A proline sits in a loop of our target, with a leucine just before it and an aspartate just after, so that a rigid ring, a greasy side chain and a negative charge lie side by side. The target is a DUF2218 domain-containing protein from Halopseudomonas, and the binder is a nanobody, numbered here straight along its chain. Every structure and every effect on binding I describe was computed, and none was measured.

The target sequence was: MPQSNATVQTLHGSAYISRLCKHWSHRFDVTLTADEGRIDFGDSKHCVLQALPDGISMEIHAPDQESLESLERVVVDHLLRMAKHDKPSDAVWTRR

The starting nanobody was: EVQLVESGGGLVQPGGSLRLSCAASGSTFSTSTMAWYRQAPGKGRELVAGILPDGRTNYADSVKGRFTISRDNAKNTLYLQMNSLRPEDTAVYYCAFIEYPGNRFDFRLYWGQGTLVTVSS

In silico complex, binder last:
Amino acid sequence: MPQSNATVQTLHGSAYISRLCKHWSHRFDVTLTADEGRIDFGDSKHCVLQALPDGISMEIHAPDQESLESLERVVVDHLLRMAKHDKPSDAVWTRR
Amino acid sequence: EVQLVESGGGLVQPGGSLRLSCAASGSTFSTSTMAWYRQAPGKGRELVAGILPDGRTNYADSVKGRFTISRDNAKNTLYLQMNSLRPEDTAVYYCAFIEYPGNRFDFRLYWGQGTLVTVSS
Repeated sequence: MPQSNATVQTLHGSAYISRLCKHWSHRFDVTLTADEGRIDFGDSKHCVLQALPDGISMEIHAPDQESLESLERVVVDHLLRMAKHDKPSDAVWTRR
Repeated sequence: EVQLVESGGGLVQPGGSLRLSCAASGSTFSTSTMAWYRQAPGKGRELVAGILPDGRTNYADSVKGRFTISRDNAKNTLYLQMNSLRPEDTAVYYCAFIEYPGNRFDFRLYWGQGTLVTVSS
């Protein structure tokens, strides 16, 4: 299954993950701990976000390359909405 | 080759204080992001606090205002001052550093053996 990984720099990782997971819990199956969020989008698509001391680690799974690239954009766009005034660094995705 | 040794854990009553120390050996302490993680019984390990080489800090929401992370680069020592302790702070506390081998998406956390903190009446 296609997989993509990225890390962004921010001091607010846990807060952004929590906000994003709460936002998406109305639409998707979401599991949230203190520093990790998993969102199951259905159709063999999911994302795992993990808070780091200096950022957020993101891992995305999708059934094909097109779906993977689409999900990358969706996740980053929504993460940026959670960040209001202190935006994370740009994400650089590495696909596998 | 970094070795991390935590100390300062123990039994304390709710509302009490403890100061954890982490002695680091190796060449890169002053240039590394350091952190404290904890693992409560039956739960996964979670980030408690982090401190960057430039001194900026972050904290889990559950400990903000009660815990303070600090570092002394001259002594290669990381600290966690824990005040107003609660029973839910009971956990093994781990000192950690983060490494990015090759690129930013691939990270590794290294941590020591841990020190037990028990908060109980």

In the starting model, that proline, the target's P53, lay against the binder's T33, A35 and L47, while the binder's N58 hydrogen-bonded to its backbone. CDR2 covered the target's L11, and CDR3 reached from the target's L52 and D54 across the neighbouring strands. Each design was made from the best one so far, the incumbent, and compared with it.

We began with T57->L + R104->L, probably a much worse binder. The binder's T57, in CDR2, had made no steady contact, but its R104, in CDR3, had packed on the target's Q9 and formed a backbone hydrogen bond with T7. The variant could not be placed with confidence. Leucine may have suited that polar edge poorly, though the changes were not separated.

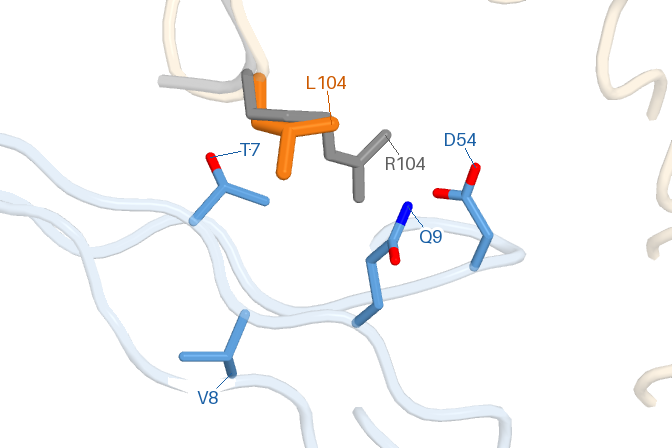
R104->L beside the target's T7, Q9 and D54, with the old side chain gray, the new one orange and target residues blue. Only one of the repeated predictions is pictured each time, with dashes for its possible hydrogen bonds; only those that persist from model to model count as bonds in the text.

Judged against the incumbent, R56->K in CDR2 was predicted to weaken binding. Lysine kept the positive charge and lay on the target's L11, as arginine had. The binder's I98 and F105 even picked up contacts with the target's P53 and T7, respectively. The contacts did not explain the loss.

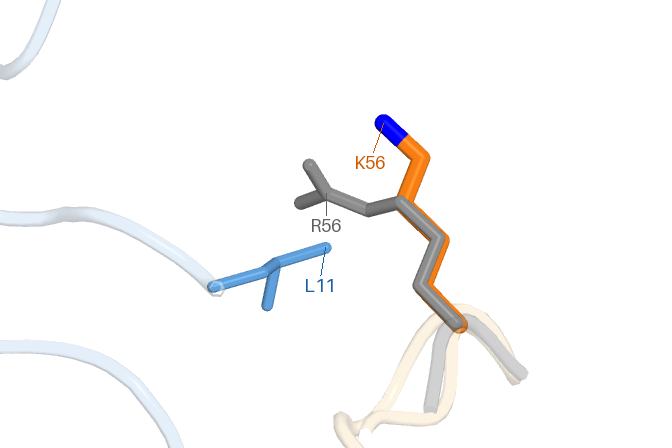
R56->K next to the target's L11.

For F105->L + F107->S, the computed outcome was strongly negative. In CDR3, F105 had rested on the target's A6 and T94, and F107 on its L52 and S57. With both rings gone, no reliable pose emerged. Serine offers little to cover a leucine, which is one plausible cause.

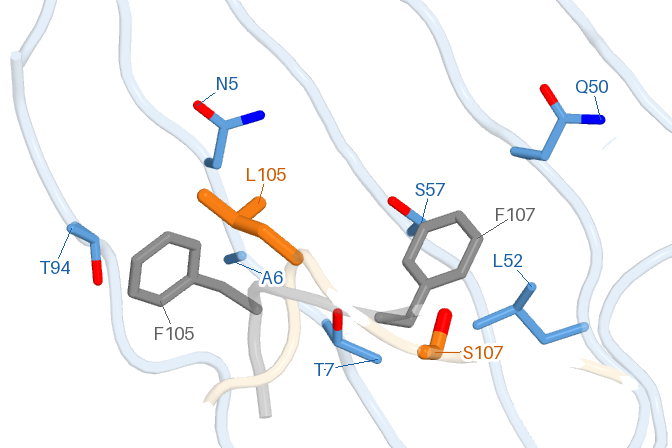
F105->L + F107->S near the target's A6, L52, S57 and T94.

Next came A35->I, probably a worse binder. This alanine, assigned to CDR1, had set its methyl group against the target's P53, and the isoleucine version had no convincing pose. I would infer that there was little room for a branched side chain so close to the ring.

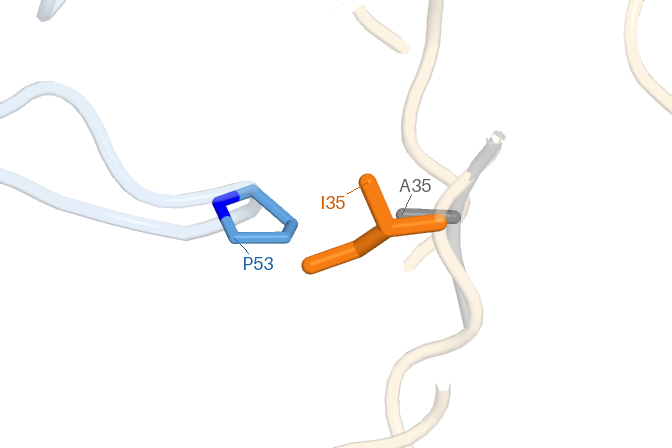
A35->I by the target's P53, with the variant laid onto the earlier design's pose.

Against the incumbent, L52->V in the binder's CDR2 was predicted to improve binding. Leucine had packed on the target's L11 and D54; valine only grazed them, and the binder's N58 now lay against L11. Perhaps the shorter side chain let its neighbours settle closer. This design became the incumbent.

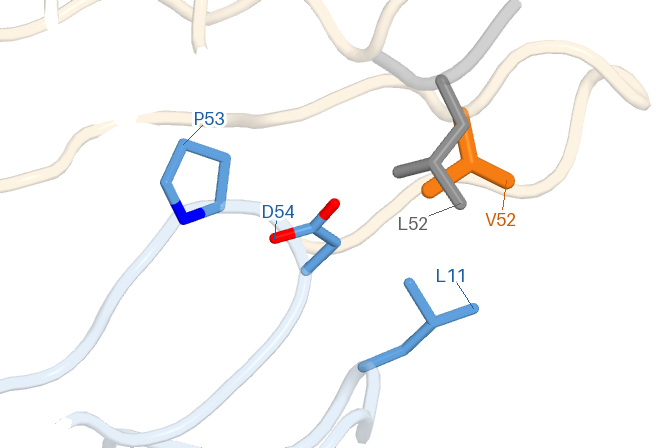
The binder's L52->V beside the target's L11, P53 and D54.

The calculation for T33->V in CDR1 came out negative for binding. In the new incumbent, threonine had packed on the target's P53 and D54 and hydrogen-bonded to D54. Valine, nearly the same shape but without the hydroxyl, kept the packing and lost the bond. That probably accounted for the cost in this setting.

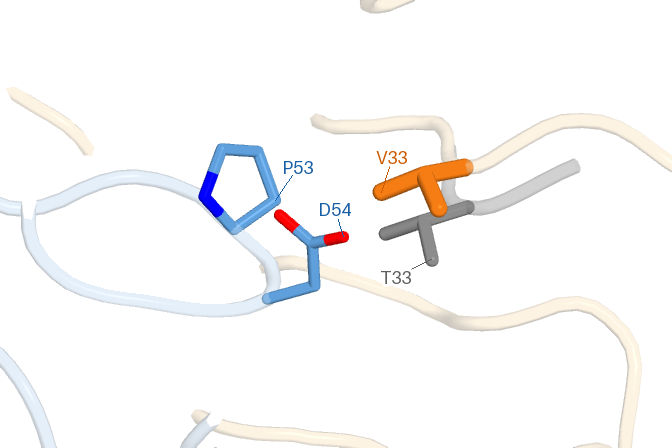
T33->V against the target's P53 and D54.

T33->L + N58->I was probably a far worse binder. Both changes removed hydrogen bonds to the target's loop, the threonine's to D54 and the asparagine's to the backbone of P53, and the complex could not be modelled with confidence. Hydrocarbon side chains cannot replace such bonds, although their shapes may also have been at fault.

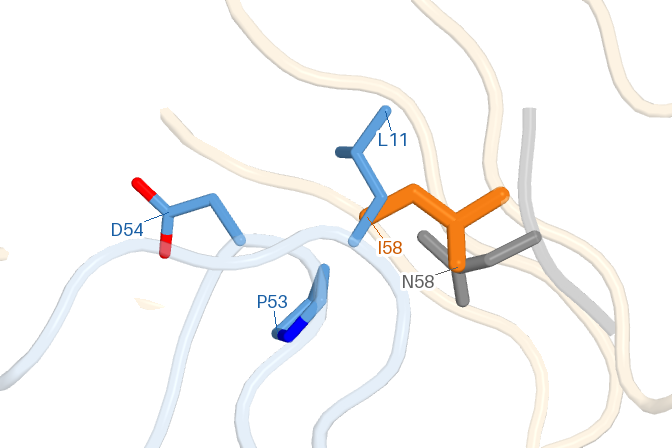
N58->I near the target's L11, P53 and D54.

Compared with the incumbent, P101->Y in CDR3 made essentially no difference to predicted binding. Neither the proline nor the tyrosine touched the target steadily, so the new ring apparently had nothing to work on. The incumbent stayed.

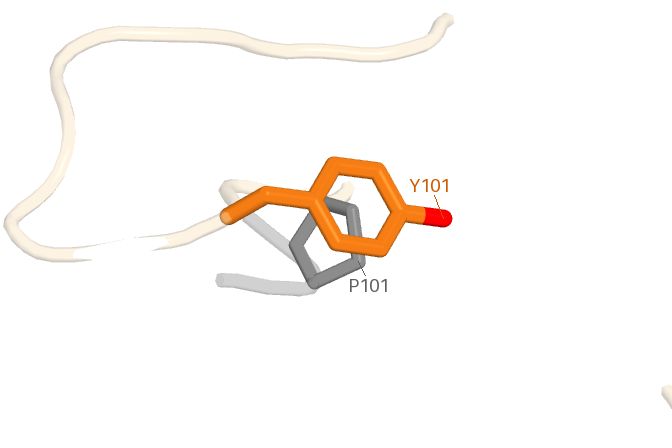
P101->Y, with the old binder laid onto the new pose and no target residue near enough to draw.

For N58->Q + F107->D, the computed result was sharply negative, and no dependable pose was found. Glutamine kept the amide that had bonded to the backbone of the target's P53, but moved it one carbon farther out. Aspartate put a charge where phenylalanine had covered the target's L52. Either could have upset the fit.

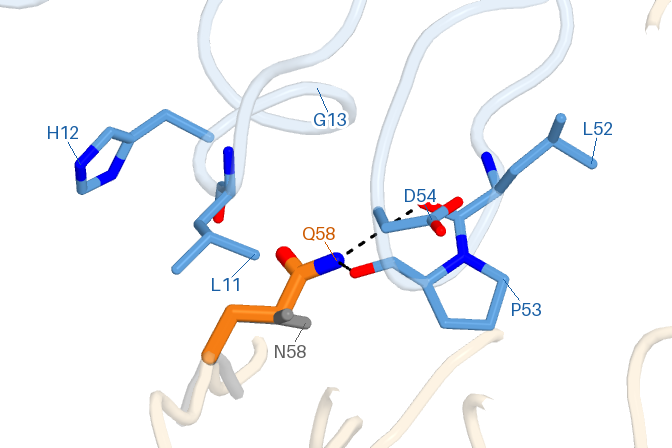
N58->Q beside the target's L11, P53 and D54.

Then came R56->Y + L109->Y, probably a much worse binder. The binder's R56 had lain on the target's L11, whereas L109, in CDR3, had no steady partner. The pair left the binding pose uncertain. Since lysine had also fared poorly at 56, I would suspect the loss of arginine, but this design could not prove it.

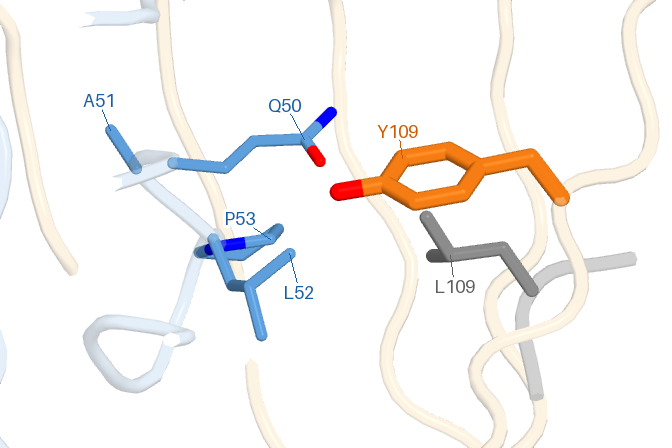
L109->Y near the target's Q50, A51, L52 and P53.

Judged against the incumbent, T33->H was predicted to reduce binding greatly. Histidine can form hydrogen bonds, but its ring is much bulkier than the threonine that had fitted against the target's P53 and D54. No trustworthy pose resulted. Together with the valine and leucine designs, this suggested that size mattered at 33 even more than polarity.

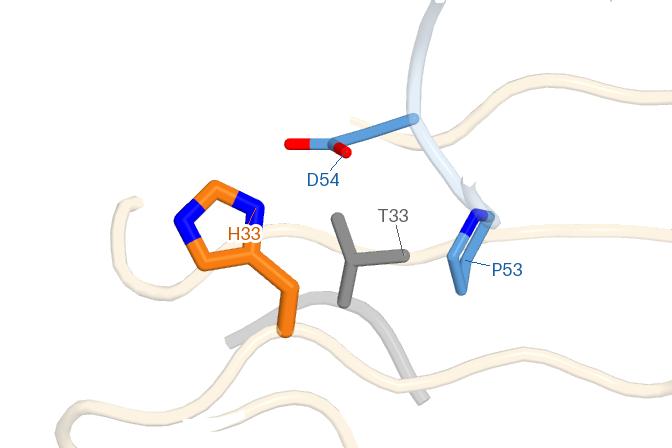
T33->H by the target's P53 and D54.

The computed outcome for T33->V + F105->V + F107->Y was positive for binding. The binder's V33 again kept its packing without the hydrogen bond. At 105, phenylalanine had by now been resting on the target's V92, and valine lay on N5 and T94 instead. Y107 preserved the aromatic cover over the target's L52 and S57. Salt bridges also appeared, from the binder's R104 to the target's D54 and from the binder's D106 to the target's R96.

Because T33->V alone had hurt, the gain plausibly came from a reseated CDR3, with R104 giving D54 another partner. No single change could claim the credit, and all three were carried forward.

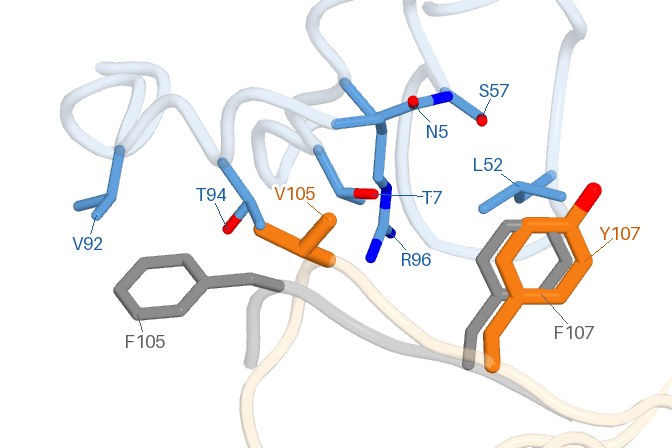
F105->V + F107->Y among the target's N5, L52, S57, V92, T94 and R96.

G50->N, in CDR2, was probably a far worse binder. Glycine had only brushed the target's P53, and asparagine hydrogen-bonded to its backbone. The binder's Y37 and I98 gained contacts in that region too. But the binder's L47 lost both its packing on P53 and its backbone bond to the target's D35, and R56 left the target's L11. Making room for a side chain seemed to have displaced more valuable contacts.

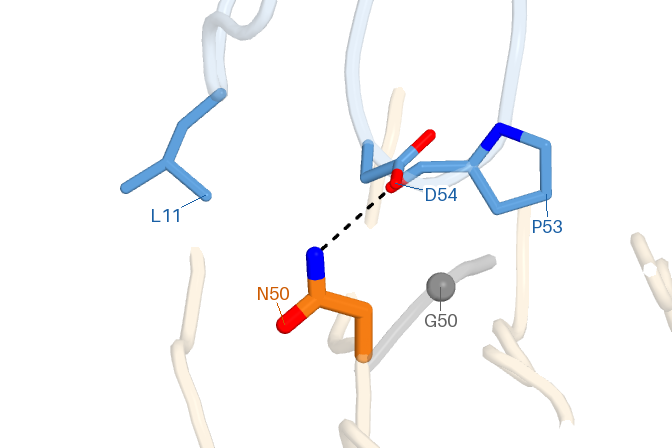
G50->N next to the target's L11, P53 and D54.

Against the incumbent, Y100->N in CDR3 was predicted to diminish binding severely. Tyrosine had both packed on the target's D54 and hydrogen-bonded to it, while the shorter asparagine made no steady contact. The pose shifted. The binder's Y107 took up a bond to D54, and Y37 and I98 met P53, but I98 left the target's L52 and R104 lost T7 and Q9. The long aromatic side chain had apparently helped hold CDR3 in position.

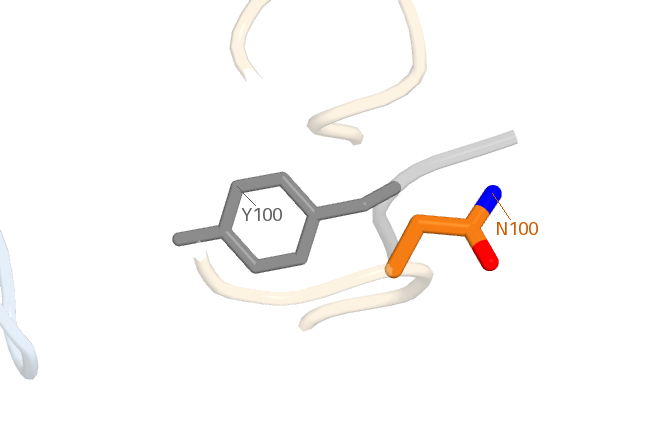
Y100->N, with the old binder laid onto the new pose and no target residue close enough to show.

For P101->Y + L109->Y, the calculation came out positive for binding. Y101 still had no steady contact, but Y109 reached the target's L52, which the binder's leucine had not. As P101->Y had been neutral in an earlier background, the ring at 109 was the likelier contributor, though it was never tried alone. That also strengthened the suspicion against R56->Y in the earlier pairing. Both tyrosines entered the incumbent.

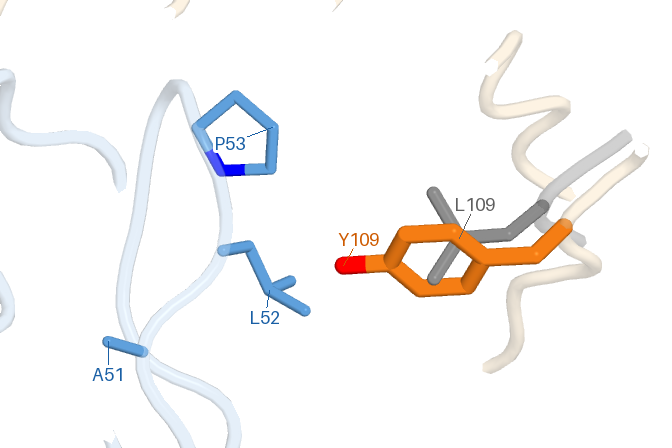
L109->Y beside the target's A51, L52 and P53.

R104->K + D106->E + Y109->H, all in CDR3, was probably a much worse binder. Lysine kept the backbone bond to the target's T7 but lost arginine's packing on Q9 and its salt bridge to D54. Glutamate maintained the bridge to the target's R96, while histidine hardly reached the target's L52. The lost contacts pointed to 104 and 109, without telling them apart. Similar chemistry had not guaranteed similar reach.

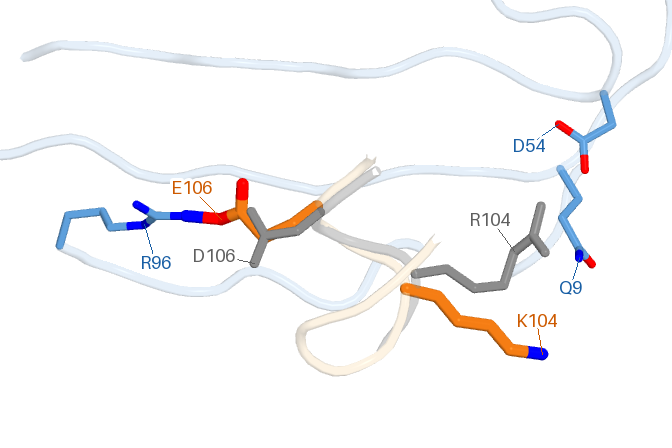
R104->K + D106->E with the target's Q9, D54 and R96.

Judged against the incumbent, Y100->F + D106->I was predicted to weaken binding greatly. Phenylalanine packed on the target's L52 and D54 as tyrosine had, but lacked the hydroxyl that bonded to D54. Isoleucine gave up the salt bridge to the target's R96 and found no other partner. With the ring's packing intact, the missing polar interactions were the likely cause, in unknown proportion.

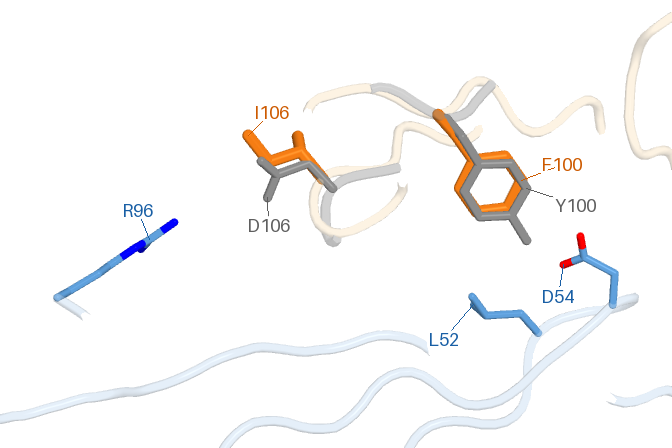
Y100->F + D106->I near the target's L52, D54 and R96.

The best design overall therefore carried T33->V + L52->V + P101->Y + F105->V + F107->Y + L109->Y. It was predicted to bind far better than the starting nanobody, and its interface was modelled with confidence.

Its sequence was: EVQLVESGGGLVQPGGSLRLSCAASGSTFSTSVMAWYRQAPGKGRELVAGIVPDGRTNYADSVKGRFTISRDNAKNTLYLQMNSLRPEDTAVYYCAFIEYYGNRVDYRYYWGQGTLVTVSS

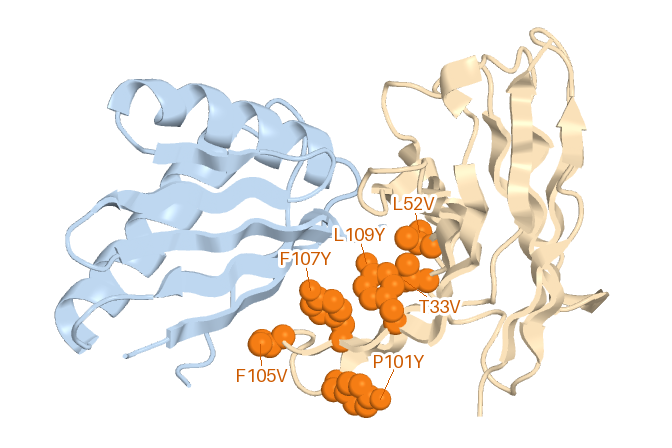
The whole final complex, with the target pale blue, the binder pale orange and the side chains that differ from the start as orange spheres.

So what did this target want? The predictions favored a close fit around its P53, supplied by the binder's V33, A35, L47 and I98, with glycine leaving room at 50 and N58 bonding to the proline's backbone. The target's L11 was best served by R56 and N58, alongside valine at the binder's position 52. The target's L52 suited aromatic cover, from tyrosines at 100, 107 and 109.

Around that packing, the predictions favored well-placed polar partners: the Y100 hydroxyl and R104 for the target's D54, an acid at 106 for its R96, and backbone bonds from L47 to its D35 and from R104 to its T7. Valine sufficed at 105, and at 33 it appeared in a better design only alongside the CDR3 changes. They argued against added bulk at 33, 35 or 50, against replacing the arginines at 56 and 104, even with lysine, and against designs that gave up the ring at 107 or stripped D54 and R96 of their partners.